Stepwise mutation of a minibinder against a glycosyltransferase

The target was a glycosyltransferase family 2 protein from Riemerella anatipestifer.

Target sequence: MKSKKLSVIVPIYNAEKSLSKSLDSILSQNFKDFQLILINDGSTDNSIIICENYEKEYDNVKVVSQCNKGVSQARKVGVQNAEGDYITFIDSDDYLPHNNVFDIMNNSLDIESNSDLDILIGGGSKSSLLSVDEYLKKILLGNSAYTGPWAKWYKRKLFNDFVFDIPREIRVGEDFLMNIRLVKAREHIAIREIQTEVYTYVRNNSGSLTAGLKRTEDYEHMFYQELKKPVVHYEMKKTRVVY

Starting minibinder: RKRTPAQEVRRRFILEIIDEVLDAAENGTEDEKREKLLVLGGALQHARRVDDDDHPAIPKEFRRELERLAQALADDPDDEDAIRAMRALRRRAQ

Predicted structure:
């Protein structure tokens, strides 16, 4: 096995109850050209033992441990360890709905044979190419299919340090900030959506860390400061041409 | 009933970003216009997530019209009718 098509990044914090189901849904995929990168973000439960068992059992699984720094930093470490052409993020309490998800996504990259997509979005409103302006329009509507990191394959080369430079105190909306920074990092981003559902989001009813979090005046100021931060501009960008 | 301090910050920020969107529409580059609309969109999504349905920081009808106008400007940053309507909406706000 040389290079992989896909790096699957799973950020993990105290997920012992859900982690095995999530990982089994990934490892049961019929498409096998991927590495699975588990980022243990300072778990205090049995999550690390579960991670290590999967690393021992599967030769395409890698575990990276860190002290607790939050999901954005965990995703950053995952991307830093990624060798795949594309990146996908899967939360440890979510799962893939069936075994052909990765095949569907991979086959959707190859339509028109000369496409070099930067972002592939599953579960969109239709199957189409999107301009950056059309994607920003869908983000303005607040549809979670477009604002979240879920159900997407991102070209690995899109990521830079600014994308993940989000204070850990921002626990709601960090996904929105990440995607805005990704889309604004280059002058031209090739984006495709497909209508097929490729991800199962599980609402955690046992009280996530963000459930019941009150919004304070200080939180509002912090969020708006991050929202207004300048996006990294042309200095690092390359013009992308979809062939 | 009075707005909380957090709601006052939210309301003030939304009004300020409307002013910035309108300024960019008249004086800004295409990139500046898009950037201000994105900030407005983020602020509106945040308000939808955190506002109290019974006592929002800004009235629901104001937010819905603002969302509609932001969408029109995302479709065409030079839409004069949308700019004019957003300017009128801003003037009706306190």
């Amino acid at each position: 096995m040389k290079s992989k098509k896909l790096s699957v990044i799973v950020p993990i914090y105290n997920a012992e109850k859900s982690l095995s189901k999530s990982l089994d849904s990934i490892l049961s995929q019929n498409f096998k050209d991927f590495q699975l990168i588990l980022i243990n973000d300072g778990s205090t439960d049995n999550s690390i033992i579960i991670c290590e068992n999967y690393e021992k059992e599967y030769d395409n699984v890698k575990v990276v441990s860190q002290c607790n720094k939050g999901v954005s930093q965990a995703r950053k470490v995952g991307v830093q360890n990624a060798e795949g052409d594309y990146i996908t993020f899967i939360d440890s309490d979510d799962y893939l709905p069936h075994n052909n998800v990765f095949d569907i996504m991979n086959n959707s990259l190859d339509i028109e044979s000369n496409s070099d997509l930067d972002i592939l979005i599953g579960g969109g409103s239709k199957s189409s190419l999107l301009s950056v302006d059309e994607y920003l329009k869908k983000i303005l509507l607040g549809n979670s299919a477009y604002t979240g990191p879920w159900a997407k394959w991102y070209k690995r080369k899109l990521f830079n340090d600014f994308v993940f430079d989000i204070p850990r105190e921002i626990r709601v909306g960090e996904d929105f900030l990440m995607n805005i920074r990704l889309v604004k990092a280059r002058e031209h981003i090739a984006i495709r959506e497909i209508q097929t559902e490729v991800y199962t989001y599980v609402r955690n009813n046992s009280g996530s860390l963000t459930a019941g979090l009150k919004r304070t005046e200080d939180y509002e100021h912090m969020f708006y400061q991050e929202l207004k931060k300048p996006v990294v501009h042309y200095e690092m960008k390359k013009t992308r041409v979809v062939y | 009933r009075k707005r909380t301090p957090a709601q006052e910050v939210r309301r003030r920020f939304i009004l300020e970003i409307i002013d910035e969107v309108l300024d960019a529409a008249e004086n800004g580059t295409e990139d500046e216009k898009r950037e201000k609309l994105l900030v407005l969109g983020g602020a509106l999504q945040h308000a939808r997530r955190v506002d109290d349905d019974d006592h929002p920081a800004i009235p629901k009808e104001f937010r819905r019209e603002l969302e509609r106008l932001a969408q029109a400007l995302a479709d065409d940053p030079d839409d004069e009718d949308a700019i004019r309507a957003m300017r009128a909406l801003r003037r009706r706000a306190q």

All structures and binding effects described here were computed, and none was measured.

The first step changed the binder's F to E at position 13 and Q to N at position 45, and predicted binding improved. F13 had rested against the target's Y224 and K228; E13 kept the tyrosine contact and formed a salt bridge with the lysine, as did binder E16. The shorter N45 stayed against target F176 but gave up a hydrogen bond to the I139 backbone. Better charge pairing may have helped, though neither mutation was tested alone. Both entered the running best.

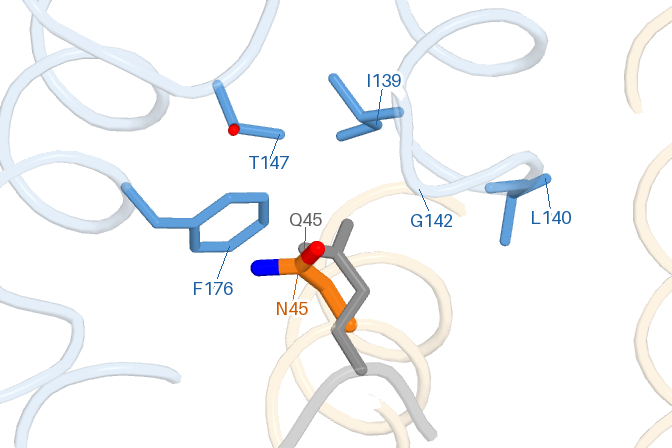
Q to N at position 45 near target I139, G142 and F176, with the old side chain gray, the new one orange and target residues blue. Dashes in these pictures mark polar contacts in a single prediction; some don't hold up in repeat predictions, and the text doesn't count them.

Mutating N to R at position 45 greatly reduced predicted binding. The arginine still touched target F176 and added hydrogen bonds to T147 and the G142 backbone, but binder P5 and L37 lost contacts elsewhere. Accommodating so long a side chain may have disturbed the wider fit.

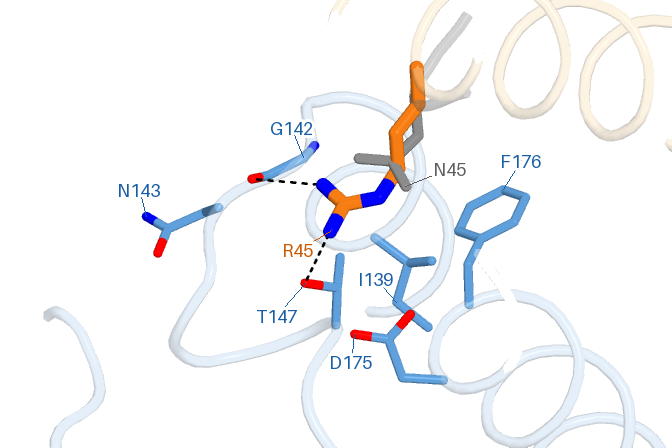
N to R at position 45, with target G142, T147 and F176.

L to K at position 38 was far inferior by the score. The leucine had nestled against target L136, I180 and K184, and the variant could not be placed reliably. A positive charge probably suited neither the two hydrophobic neighbors nor the target lysine.

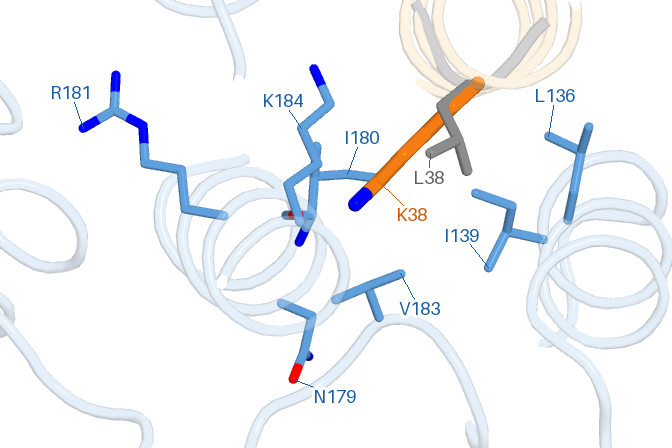
L to K at position 38, overlaid on the earlier pose near target L136, I180 and K184.

The next step paired E to I at position 35 with Q to N at position 71, and predicted binding fell sharply. Binder E35 had touched target V231, and binder Q71 target L141. The variant had no dependable bound structure, so contacts could not show which mutation was responsible.

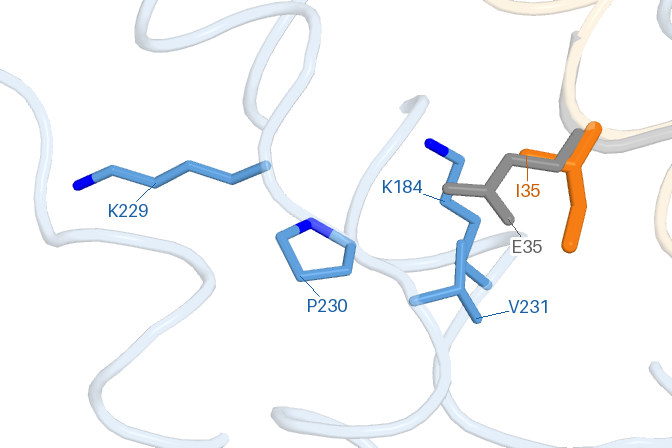
E to I at position 35, overlaid on the earlier pose near target K184, P230 and V231.

With Q to R at position 71, predicted binding improved. Glutamine had reached only L141 on the target, whereas arginine lay against both L140 and L141. It formed no salt bridge, which suggests that its long carbon stem helped by covering the leucines. R71 joined the running best.

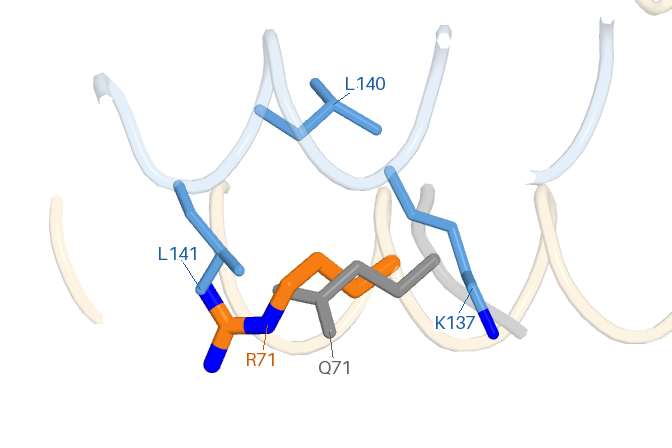
Q to R at position 71, with target K137, L140 and L141.

Combining G to F at position 42 with V to E at position 50 gave a design far inferior by the score. Glycine had only grazed the target, while the new ring met its I139, F176, I180 and L227. E50 added a salt bridge to target R215, which the valine had simply leaned on. These gains looked attractive, but binder R10, L37 and L38 each lost a contact, hinting at a poorer fit overall.

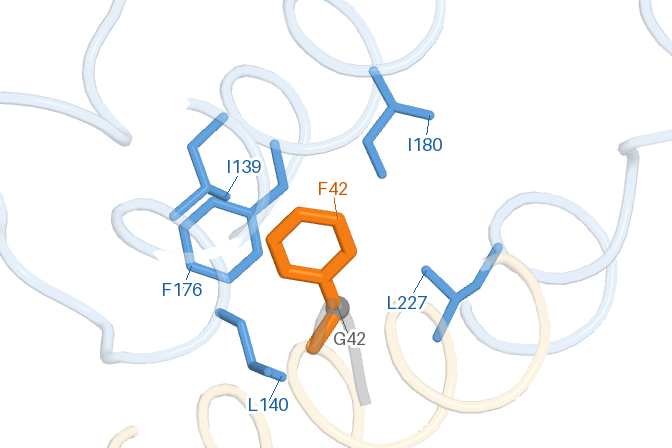
G to F at position 42, with target I139, F176, I180 and L227.

On its own, V to E at position 50 reduced predicted binding. The glutamate preserved the valine's packing against target R215 and added the salt bridge, so the contacts did not explain the loss. One possibility is that the ion pair failed to repay the cost of drawing a charge out of water.

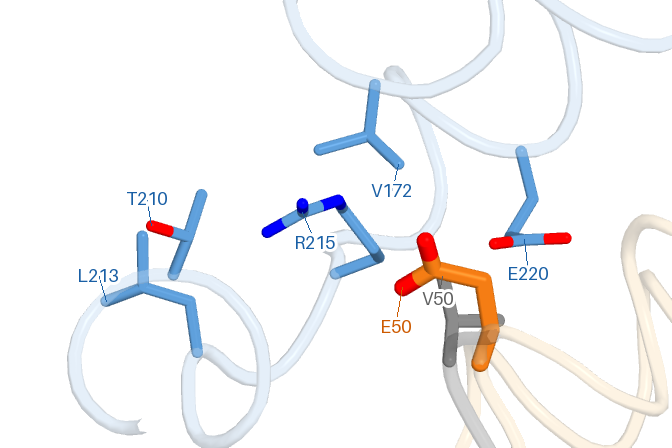
V to E at position 50, with target V172, R215 and E220.

R to P at position 34, together with A to M at position 43, was inferior by the score. Proline removed a salt bridge to target D133 and may have strained the helix. Methionine extended the alanine's contact with target Y224 to F223 and L227, but binder E13 lost its bridge to target K228 and came near the like-charged E220.

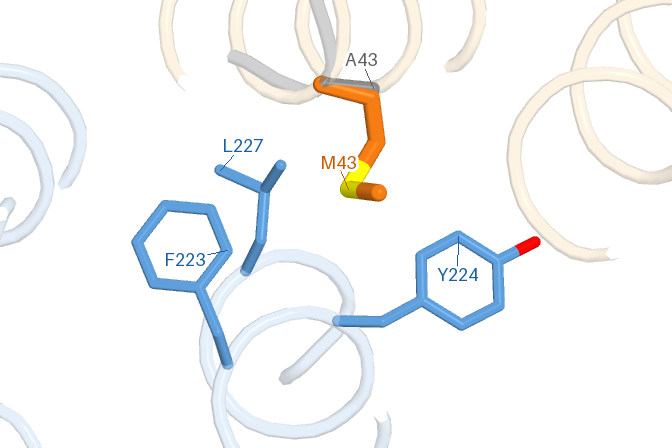
A to M at position 43, with target F223, Y224 and L227.

Another step made G to F at position 42, V to E at position 50 and E to P at position 80; predicted binding was greatly reduced. F42 again reached target I139, I180 and L227, and E50 paired with target R215, while salt bridges from binder E16 and R34 disappeared. Position 80 had no lasting contact with the target before or after, and proline there did not rescue the pair.

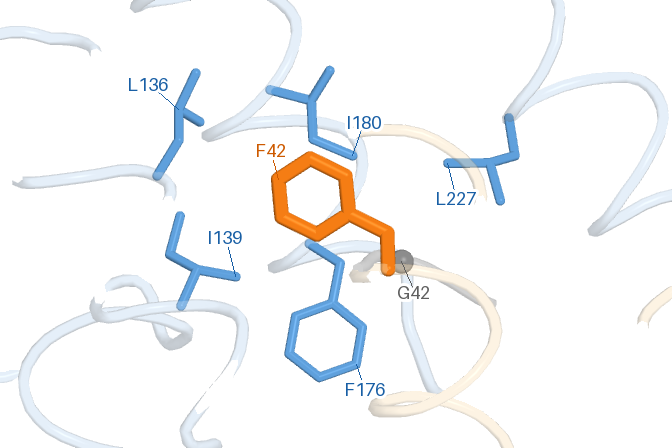
G to F at position 42, with target L136, I139, I180 and L227.

H to F at position 46, V to E at position 50 and Q to R at position 94 together proved far inferior by the score. F46 exchanged the histidine's hydrogen bond to target E220 for broader packing that took in V172, R215 and Y219. E50 hardly reached target R215, and binder position 94 remained out of contact. Since E50 had been unfavorable alone, the loss could not be assigned to F46.

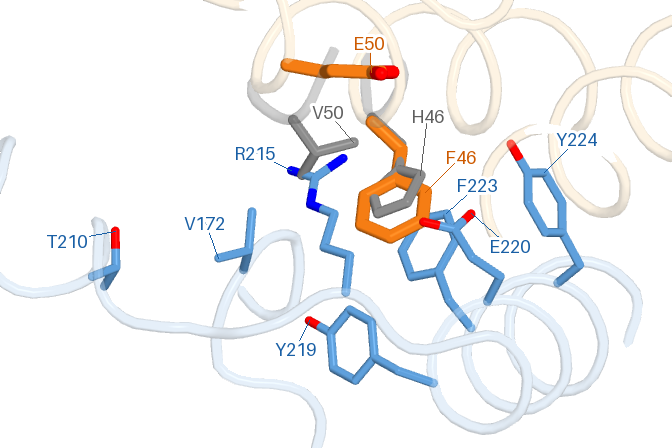
H to F at position 46 and V to E at position 50, with target V172, R215, E220 and F223.

Changing A to L at position 43 reduced predicted binding. Leucine touched target L227 as well as Y224, but binder R10 and I17 came away from that tyrosine, and binder E13 lost its bridge to target K228. Methionine had been accompanied by similar shifts, suggesting that bulk here unsettles the binder's first helix.

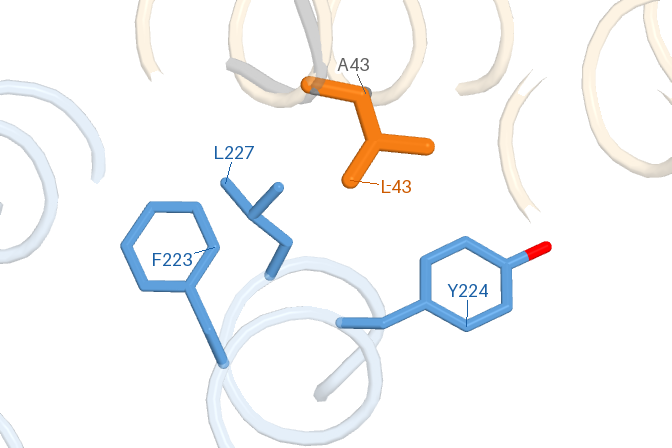
A to L at position 43, with target F223, Y224 and L227.

A design carrying R to K at position 34, R to I at position 48 and R to F at position 49 was inferior by the score. Lysine preserved the bridge to target D133. However, I48 lost a hydrogen bond to the target's L140 backbone, and F49 lost a salt bridge to target D175. Neither hydrophobic replacement found much packing in return, a likely source of the decline.

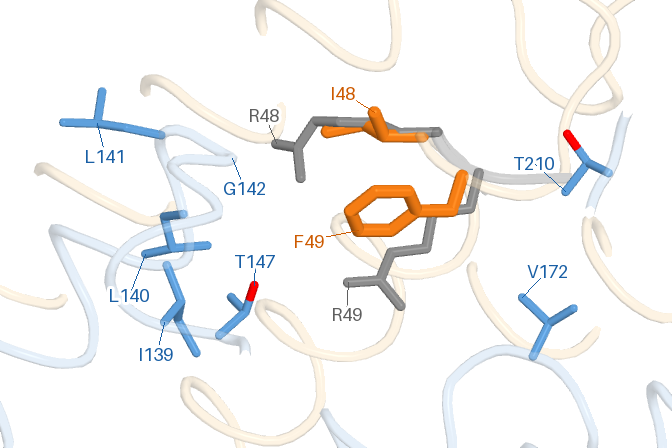
R to F at position 49 and R to I at position 48, with target L140, G142 and T210.

After R to H at position 10, E to I at position 35 and R to V at position 48, predicted binding dropped steeply. No trustworthy placement emerged. Binder R10 had bridged to target E220, and binder R48 had bonded to the target's L140 backbone, so losing either could have mattered. E35 had only brushed target P230 and V231, although both designs containing I35 failed to settle.

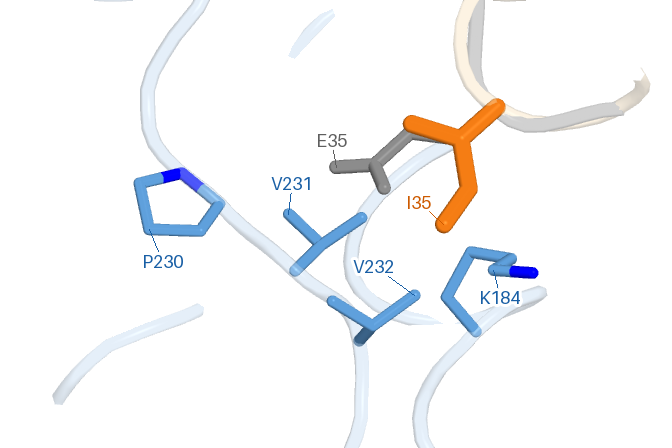
E to I at position 35, overlaid on the earlier pose near target K184, P230 and V231.

L to R at position 38 with R to T at position 48 was far inferior by the score, and its binding geometry was uncertain. The step removed the leucine beside target L136 and I180 and the arginine bonded to target L140. The result echoed the lysine variant, consistent with position 38 tolerating positive charge poorly, though T48 may have contributed.

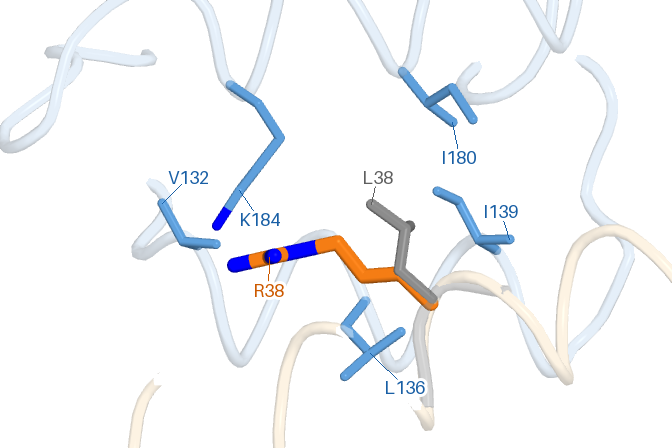
L to R at position 38, overlaid on the earlier pose near target L136, I180 and K184.

I to M at position 14 and R to K at position 71 left predicted binding essentially unchanged. M14 lost a marginal contact with target Y224, and K71 kept target L141 but not L140. Small contact gains elsewhere may have compensated, or lysine's long stem may have served nearly as well. The running best retained I14 and R71.

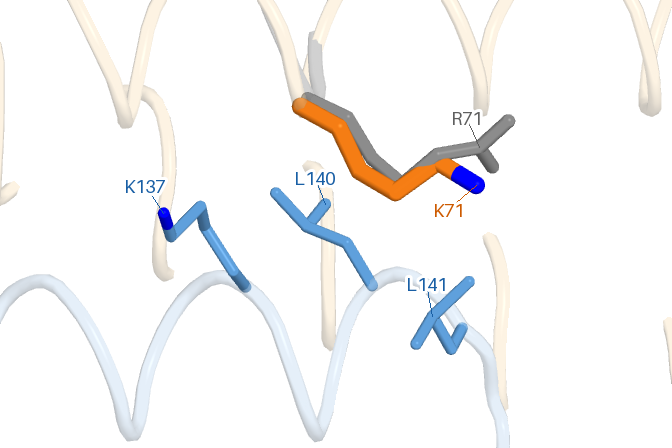
R to K at position 71, with target K137, L140 and L141.

Mutating L to Y at position 38 reduced predicted binding. Tyrosine held on to target L136 and K184 and hydrogen-bonded to D133, but no longer touched I180. The penalty was milder than with lysine, perhaps because an uncharged ring preserved part of the hydrophobic fit.

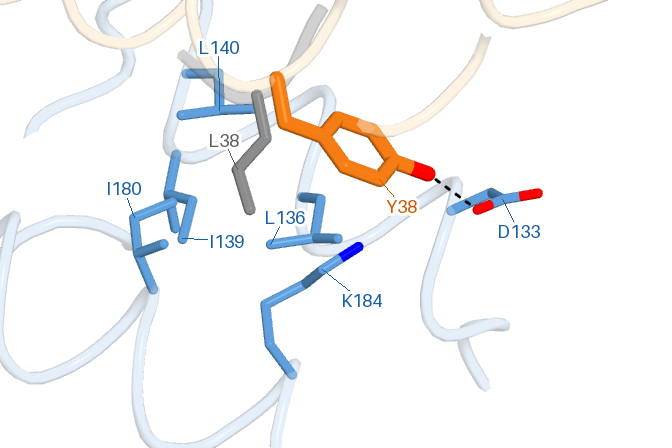
L to Y at position 38, with target D133, L136, I180 and K184.

The combination of I to Q at position 17, R to H at position 34 and E to Y at position 67 was far inferior by the score. Q17 surrendered most of the isoleucine's packing against target Y224 and K228, and H34 lost the bridge to target D133. Y67 gained a contact with target L141, apparently too little to compensate.

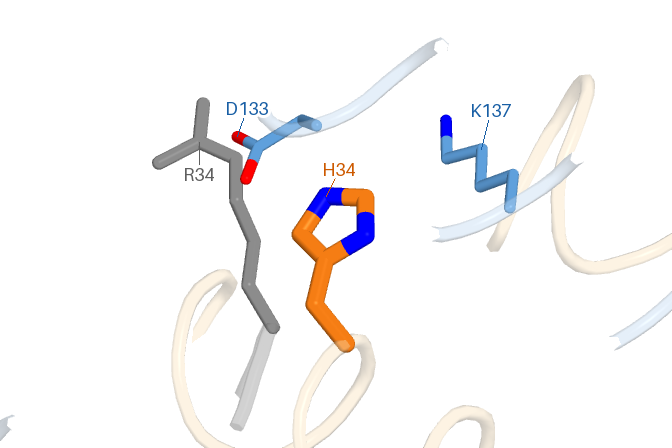
R to H at position 34, with target D133 and K137.

K to R at position 33, G to F at position 42 and H to F at position 46 produced a design superior by the score, which became the running best. Where glycine had offered almost nothing, F42 sat among target Y135, I139, T147, F176, N179, I180 and L227. F46 gave up the hydrogen bond to target E220 and lay against V172, G173, F176, R215 and F223. Binder position 33 made no stable contact in either form, so the rings were the likelier cause, although no mutation was isolated. Each ring had previously appeared only alongside E50; keeping V50, combining the rings, or both may have made the difference.

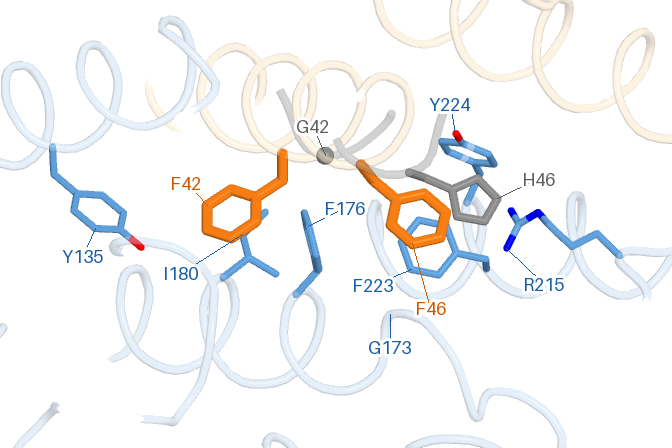
H to F at position 46 and G to F at position 42, with target Y135, F176, I180 and F223.

That design was the best overall, with a confidently modelled interface and predicted binding greatly improved over the start. It carried the new residues E13, R33, F42, N45, F46 and R71.

Final minibinder: RKRTPAQEVRRREILEIIDEVLDAAENGTEDERREKLLVLGFALNFARRVDDDDHPAIPKEFRRELERLARALADDPDDEDAIRAMRALRRRAQ

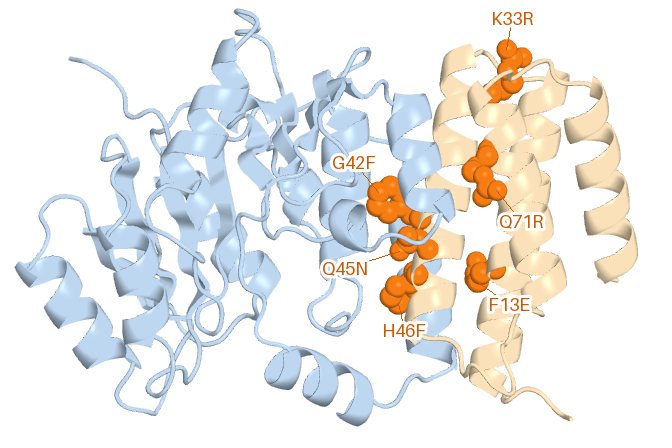
The whole final complex, with the target pale blue, the binder pale orange and side chains that differ from the start as orange spheres.

Against this target, the predictions favored a hydrophobic core on the binder's second helix: leucine at 38 against target L136, phenylalanines together at 42 and 46 around target F176, and valine at 50 beside target R215. Between them, they preferred compact residues, alanine at 43 and asparagine at 45. Around that core, they favored complementary charges, with binder arginines at 10, 34 and 49 facing target E220, D133 and D175, and first-helix glutamates near target K228. Binder E13 ended up hydrogen-bonded to target H221 and Q225, and a long arginine or lysine at 71 suited target L141.

The predictions argued against positive charge or tyrosine at 38, bulk at 43, arginine at 45 and glutamate at 50. With less certainty, because the mutations came in groups, they also disfavored isoleucine at 35 and giving up the arginines' polar contacts. An added salt bridge or hydrogen bond was not enough by itself to improve predicted binding.